Researcher: What surface does this minibinder cover on the putative septation protein SpoVG?

Target: MTITDVRIRVVKNTEGELKLKAYADVTFDDCFVVHGLKIIEGQNGLFIAMPSKKIGNGEFKDIVHPIQPEFRNHITEVILKKYEEEKNKD

Starting binder: SMLRRAINGMRNIIRQYFRGRARRRLMRAYRRLVRAIRNGASKRRLMRLLRRLKRRAVRAALKLSDLAHHDAKYEAYNMREGILSHLKNQ

Predicted starting complex, target first:
Amino acid sequence: MTITDVRIRVVKNTEGELKLKAYADVTFDDCFVVHGLKIIEGQNGLFIAMPSKKIGNGEFKDIVHPIQPEFRNHITEVILKKYEEEKNKD
Amino acid sequence: SMLRRAINGMRNIIRQYFRGRARRRLMRAYRRLVRAIRNGASKRRLMRLLRRLKRRAVRAALKLSDLAHHDAKYEAYNMREGILSHLKNQ
């Protein structure tokens, strides 16, 4: 399963607190797209939140996610590299 | 190491997001887990302690913000993967 496209939409409406930095859309094998991954600046640096929905107890549950840690790391690296490129264009 | 980074990351979000009694309760659960790791507790016990810490941290973070909730979920995931990696390499 190969990442074949990453599109970043940088968010510029928050400063000075825990922030949503961007949205990402990822295409796999030129045939399947996942929308709405979030790039978040957490307390320990940037991380990727998978697409999620709010469930009955108010918590967010991931609806699309990698199951292997190695693939999760790969997705994260590809997205963050693209984010840094796109962020610097502005 | 993966485990060391996860331990530090979890501590940092507890210290940064919470104060007073909420922080003390979370730090108590956190220290119990870290002590159990150092004492060579079974996988089953470590996962039970992590589940308790995760549930408390995630619910408390959700009261603060959706982004804090995602941060806590991410750090709990890192802790799980760090523990599993540690146990595999013993």

Modeller: It covers strands bearing Ile40, Phe47 and Phe60, and a loop containing Gln43 and Asn44, mostly with its fourth helix. All structures and outcomes here are computed, not measured. Each trial is compared with the reference, the best design so far.

Researcher: What does binder aspartate 66 to glutamate do?

Modeller: Asp66 rests against target Phe60. Computed binding goes down sharply. The variant cannot be placed reliably, so contacts offer no explanation.

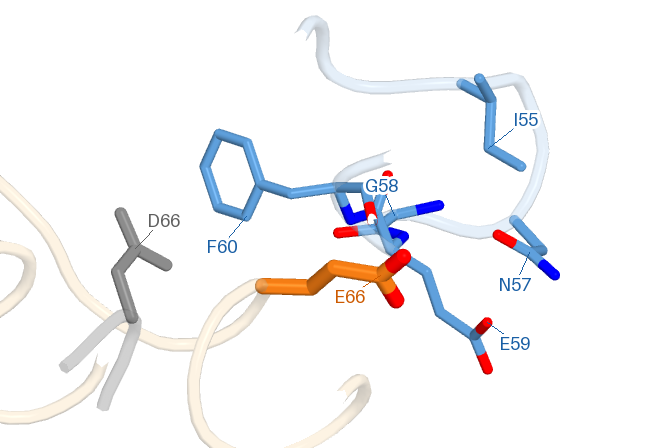
Aspartate 66 (gray) to glutamate (orange), overlaid on the earlier pose, near target Glu59 and Phe60 (blue). Here and below, any dashes link polar atoms that lie close in one sampled model; the text goes by what most predictions agree on, which may be fewer bonds.

Researcher: And leucine 62 to methionine with histidine 69 to tryptophan?

Modeller: Leu62 touches target Gly58 and Glu59, and His69 touches target Glu59 and Phe60. Predicted affinity falls. The pose is uncertain, and either replacement could be responsible.

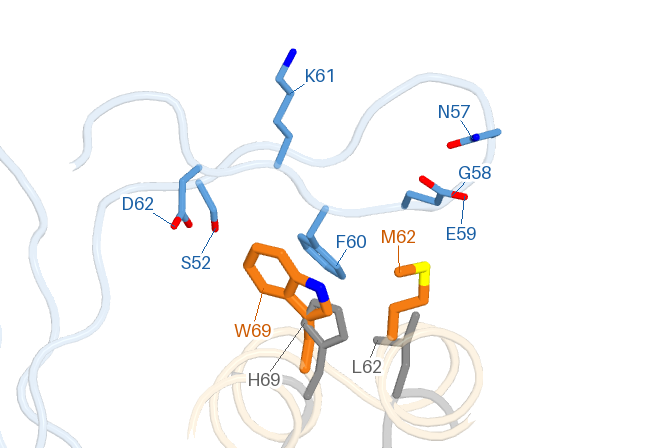
Leucine 62 to methionine and histidine 69 to tryptophan, near target Gly58, Glu59 and Phe60.

Researcher: What about aspartate 71 to glutamate?

Modeller: Asp71 meets target Gly42 and Phe47 and hydrogen-bonds to the Gln43 backbone. Predicted affinity rises greatly, making this the reference. Glu71 keeps those contacts and also lies against Gln43, while binder Val58 reaches target Glu59. The extra methylene probably fits the loop better.

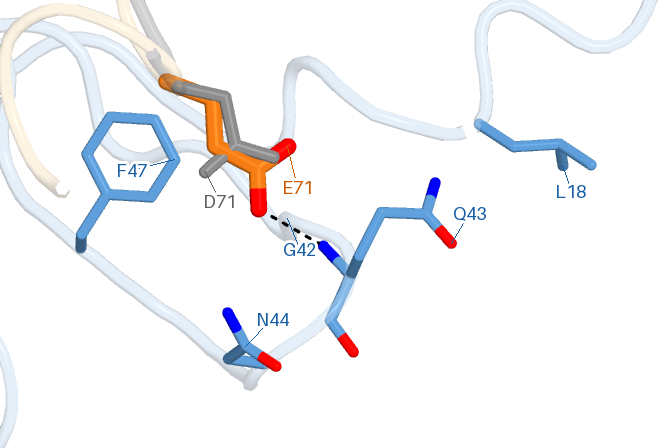
Aspartate 71 to glutamate, near target Gly42, Gln43 and Phe47.

Researcher: Tyrosine 74 to tryptophan, with glutamate 81 to leucine?

Modeller: The old residues touch target Phe47 and Pro69, respectively. Computed binding holds level, so the reference stays. Both contacts persist, and Trp74 reaches target Arg72 without evident benefit.

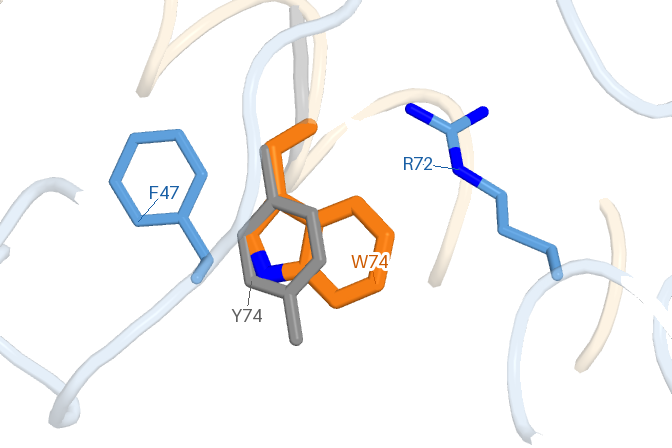
Tyrosine 74 to tryptophan, beside target Phe47 and Arg72.

Researcher: How does leucine 67 to histidine fare?

Modeller: Leu67 sits among target Glu17, Lys19, Leu20 and Ile40. Predicted affinity is about unchanged, and leucine stays. His67 retains only Lys19, and the binder's first helix loses contacts too, suggesting that this packing is dispensable.

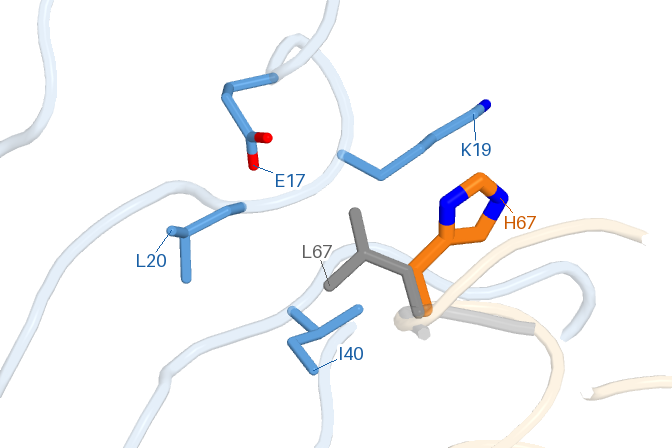
Leucine 67 to histidine, near target Lys19, Leu20 and Ile40.

Researcher: Valine 58 to leucine, with glutamate 81 to leucine?

Modeller: Val58 touches target Glu59, and Glu81 target Pro69. Computed binding stays similar, and neither is kept. Leu81 still meets Pro69, but Leu58 has no stable contact, and binder Arg59 loses its salt bridge to target Glu59. Those lost contacts may matter little.

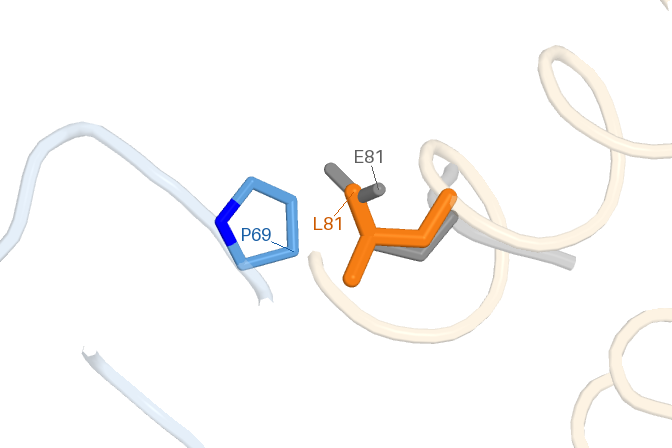
Glutamate 81 to leucine, beside target Pro69.

Researcher: What happens with histidine 70 to glycine?

Modeller: His70 nestles among target Ile40, Phe47, Ala49 and Phe60. Predicted affinity falls steeply, with no dependable pose. Glycine probably leaves this nonpolar patch uncovered and may loosen the helix.

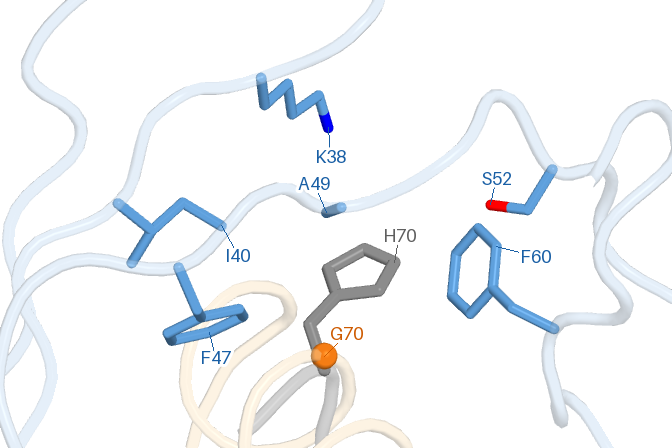
Histidine 70 to glycine, near target Ile40, Phe47, Ala49 and Phe60.

Researcher: And glutamate 71 to arginine?

Modeller: Glu71 lies against target Gly42, Gln43 and Phe47, bonding to the loop backbone. Computed binding goes far down, and the placement is unreliable. Arginine is longer and positive, and presumably cannot replace glutamate as a hydrogen-bond acceptor.

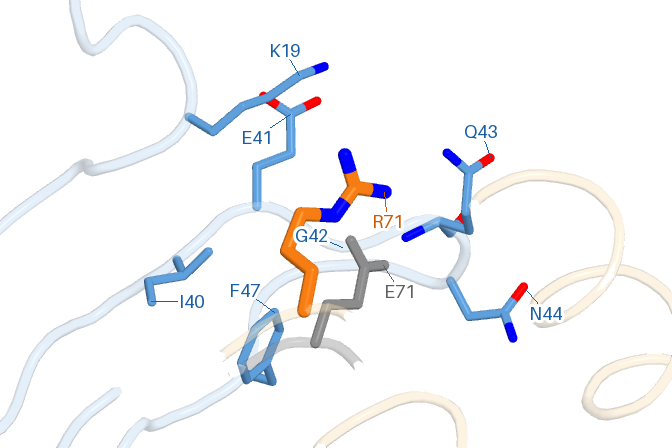
Glutamate 71 to arginine, near target Lys19, Gln43 and Phe47.

Researcher: Aspartate 66 to glutamate together with glutamate 75 to alanine?

Modeller: Asp66 touches target Phe60, and Glu75 hydrogen-bonds to target Asn44. Computed binding goes up, and both replacements enter the reference. Glu66 keeps Phe60 and forms a salt bridge with target Lys38, while Ala75 makes no lasting contact. The bridge may help, but Glu66 alone hurt the starting design. Its effect may depend on Glu71 or Ala75, and neither new replacement can claim the credit.

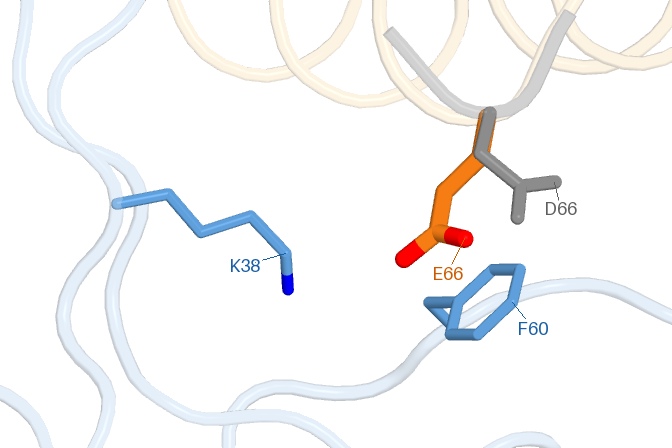
Aspartate 66 to glutamate, beside target Lys38 and Phe60.

Researcher: Leucine 67 to arginine, with histidine 70 to isoleucine?

Modeller: Leu67 touches target Glu17, Lys19, Leu20 and Ile40, and His70 covers target Phe47, Ala49 and Phe60. Predicted affinity falls sharply. Arg67 keeps Lys19 and Ile40 and bonds to the target's Glu41 backbone. Ile70 misses Phe60, and binder His69 loses its bond to that residue's backbone. A looser hold there may outweigh new contacts from binder Tyr74, though the replacements cannot be separated.

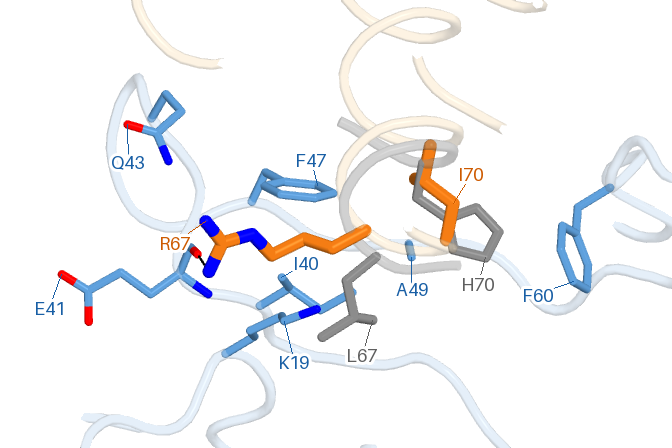
Leucine 67 to arginine and histidine 70 to isoleucine, near target Ile40, Phe47 and Phe60.

Researcher: What about tyrosine 74 to arginine?

Modeller: Tyr74 leans on target Phe47. Computed binding goes down heavily. Arg74 keeps that contact and bonds to the target's Ile48 backbone, but sits near target Arg72, where the positive charges probably repel.

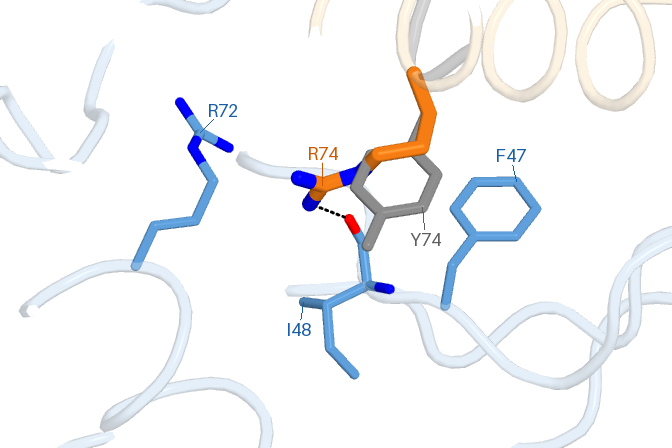
Tyrosine 74 to arginine, near target Phe47, Ile48 and Arg72.

Researcher: And glutamate 71 to tyrosine?

Modeller: Glu71 holds the target's Gln43 backbone, beside Gly42 and Phe47. Predicted affinity falls a long way. Tyr71 touches target Leu18, Gly42 and Phe47 but loses the hydrogen bond, and binder Gly9 and Asn12 lose bonds to the same loop. Added packing apparently cannot replace this polar network.

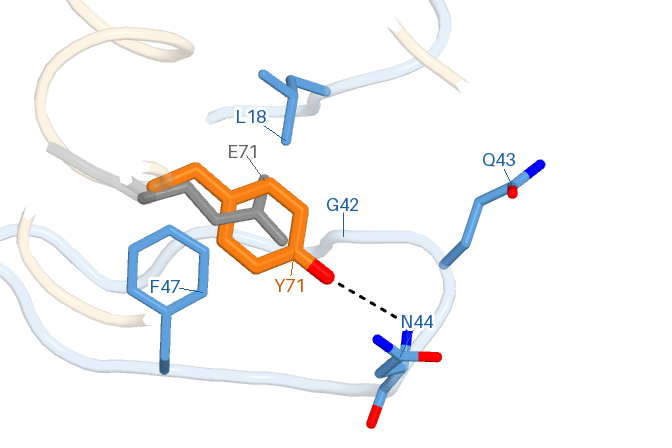
Glutamate 71 to tyrosine, near target Leu18, Gln43 and Phe47.

Researcher: How about leucine 62 to serine?

Modeller: From the third helix, Leu62 spans target Gly58, Glu59 and Phe60. Computed binding goes down steeply. Ser62 reaches only Glu59, and despite some new contacts elsewhere, binder Gly9 and Asn12 lose their loop hydrogen bonds. Serine is probably too small and polar to cover this strand.

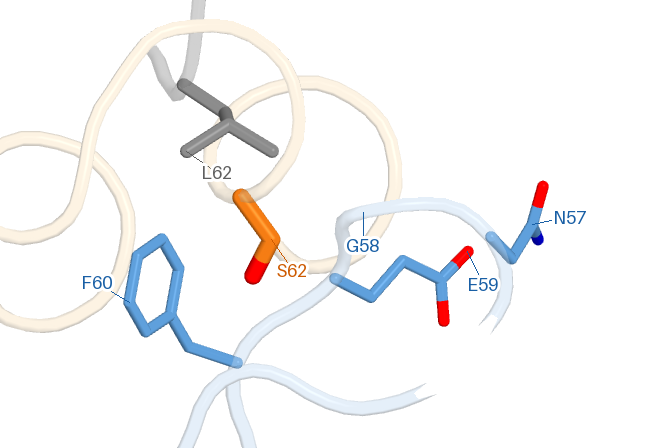
Leucine 62 to serine, beside target Gly58, Glu59 and Phe60.

Researcher: Glutamate 66 to tyrosine?

Modeller: Glu66 pairs with target Lys38 and touches Phe60. Here predicted affinity falls. Tyr66 contacts both and hydrogen-bonds to the lysine, while binder His70 loses Phe60. A neutral hydrogen bond may be a poor exchange for the salt bridge.

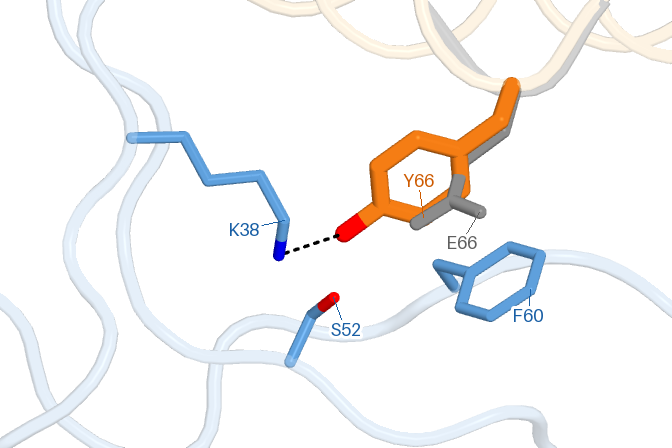
Glutamate 66 to tyrosine, near target Lys38 and Phe60.

Researcher: What does isoleucine 13 to valine do?

Modeller: Ile13, in the first helix, touches target Gln43. Computed binding is essentially steady, and isoleucine stays. Val13 only grazes target Gln43 and Asn44, suggesting a peripheral position.

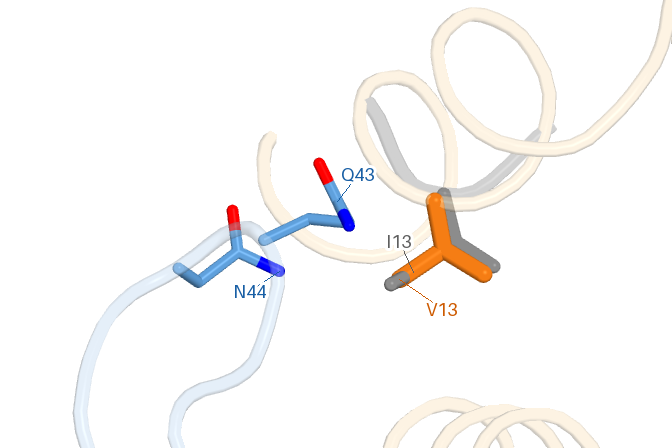
Isoleucine 13 to valine, near target Gln43 and Asn44.

Researcher: And alanine 68 to isoleucine?

Modeller: Ala68 has no persistent target contact. Predicted affinity rises, and Ile68 joins the reference. It lies against target Lys19, which now forms a salt bridge with binder Glu71, and binder Tyr17 hydrogen-bonds to target Gln43. Packing is lost between His70 and target Phe47, and between Glu71 and Gln43. The larger side chain may steady the lysine for pairing.

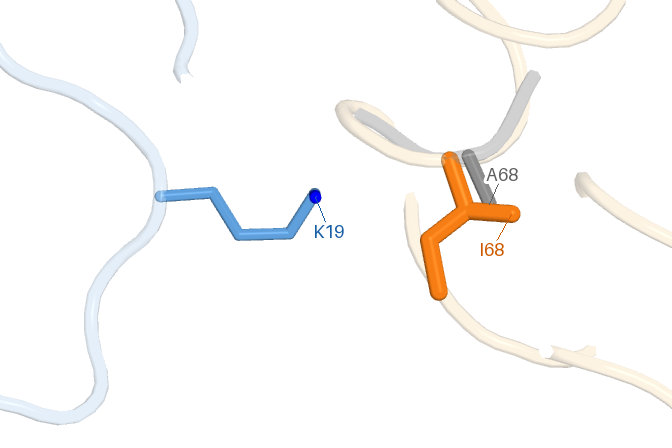
Alanine 68 to isoleucine, beside target Lys19.

Researcher: Histidine 70 to asparagine, with glutamate 71 to methionine?

Modeller: His70 touches target Ala49 and Phe60, while Glu71 engages target Lys19, Gly42, Phe47 and the Gln43 backbone. Computed binding goes down sharply, leaving no trustworthy pose. Losing the ring, the carboxylate or both could explain it.

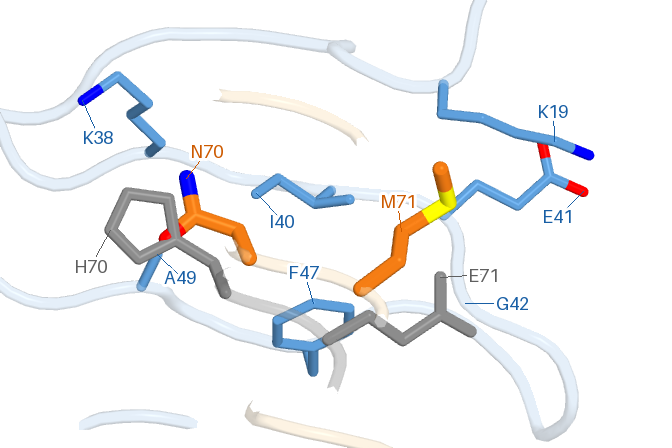
Histidine 70 to asparagine and glutamate 71 to methionine, near target Lys19, Phe47 and Ala49.

Researcher: Which design is best overall?

Modeller: The one carrying Glu66, Ile68, Glu71 and Ala75. Its predicted affinity is far above the start's, and its interface is modelled with confidence.

Sequence: SMLRRAINGMRNIIRQYFRGRARRRLMRAYRRLVRAIRNGASKRRLMRLLRRLKRRAVRAALKLSELIHHEAKYAAYNMREGILSHLKNQ

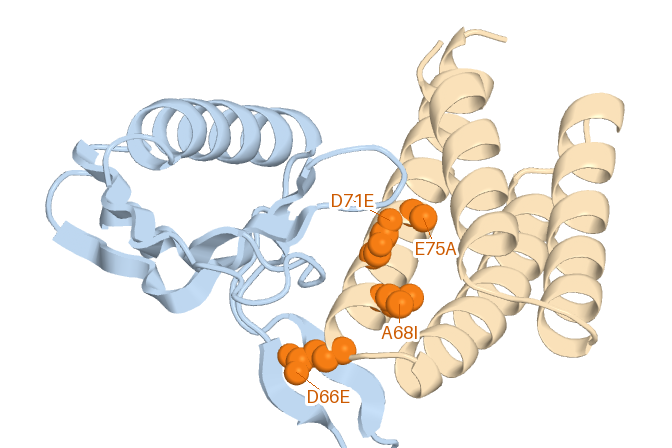
The final complex, with the target pale blue, the binder pale orange and changed side chains as orange spheres.

Researcher: What does this target want from a binder?

Modeller: The predictions favor glutamate at binder position 71, reaching the target's Gln43 backbone and Lys19, with isoleucine at 68 against that lysine. Over the target's Phe47 and Phe60 surface, they favor nonpolar leucine at 62, the histidine ring at 70 and an uncharged aromatic at 74. Glutamate at 66 suits target Lys38, but is favored only alongside Glu71 and Ala75. Binder positions 13, 58, 67 and 81 appear more tolerant.

The predictions argue against small residues at 62 or 70, arginine or tyrosine at 71, and positive charge at 74, near target Arg72.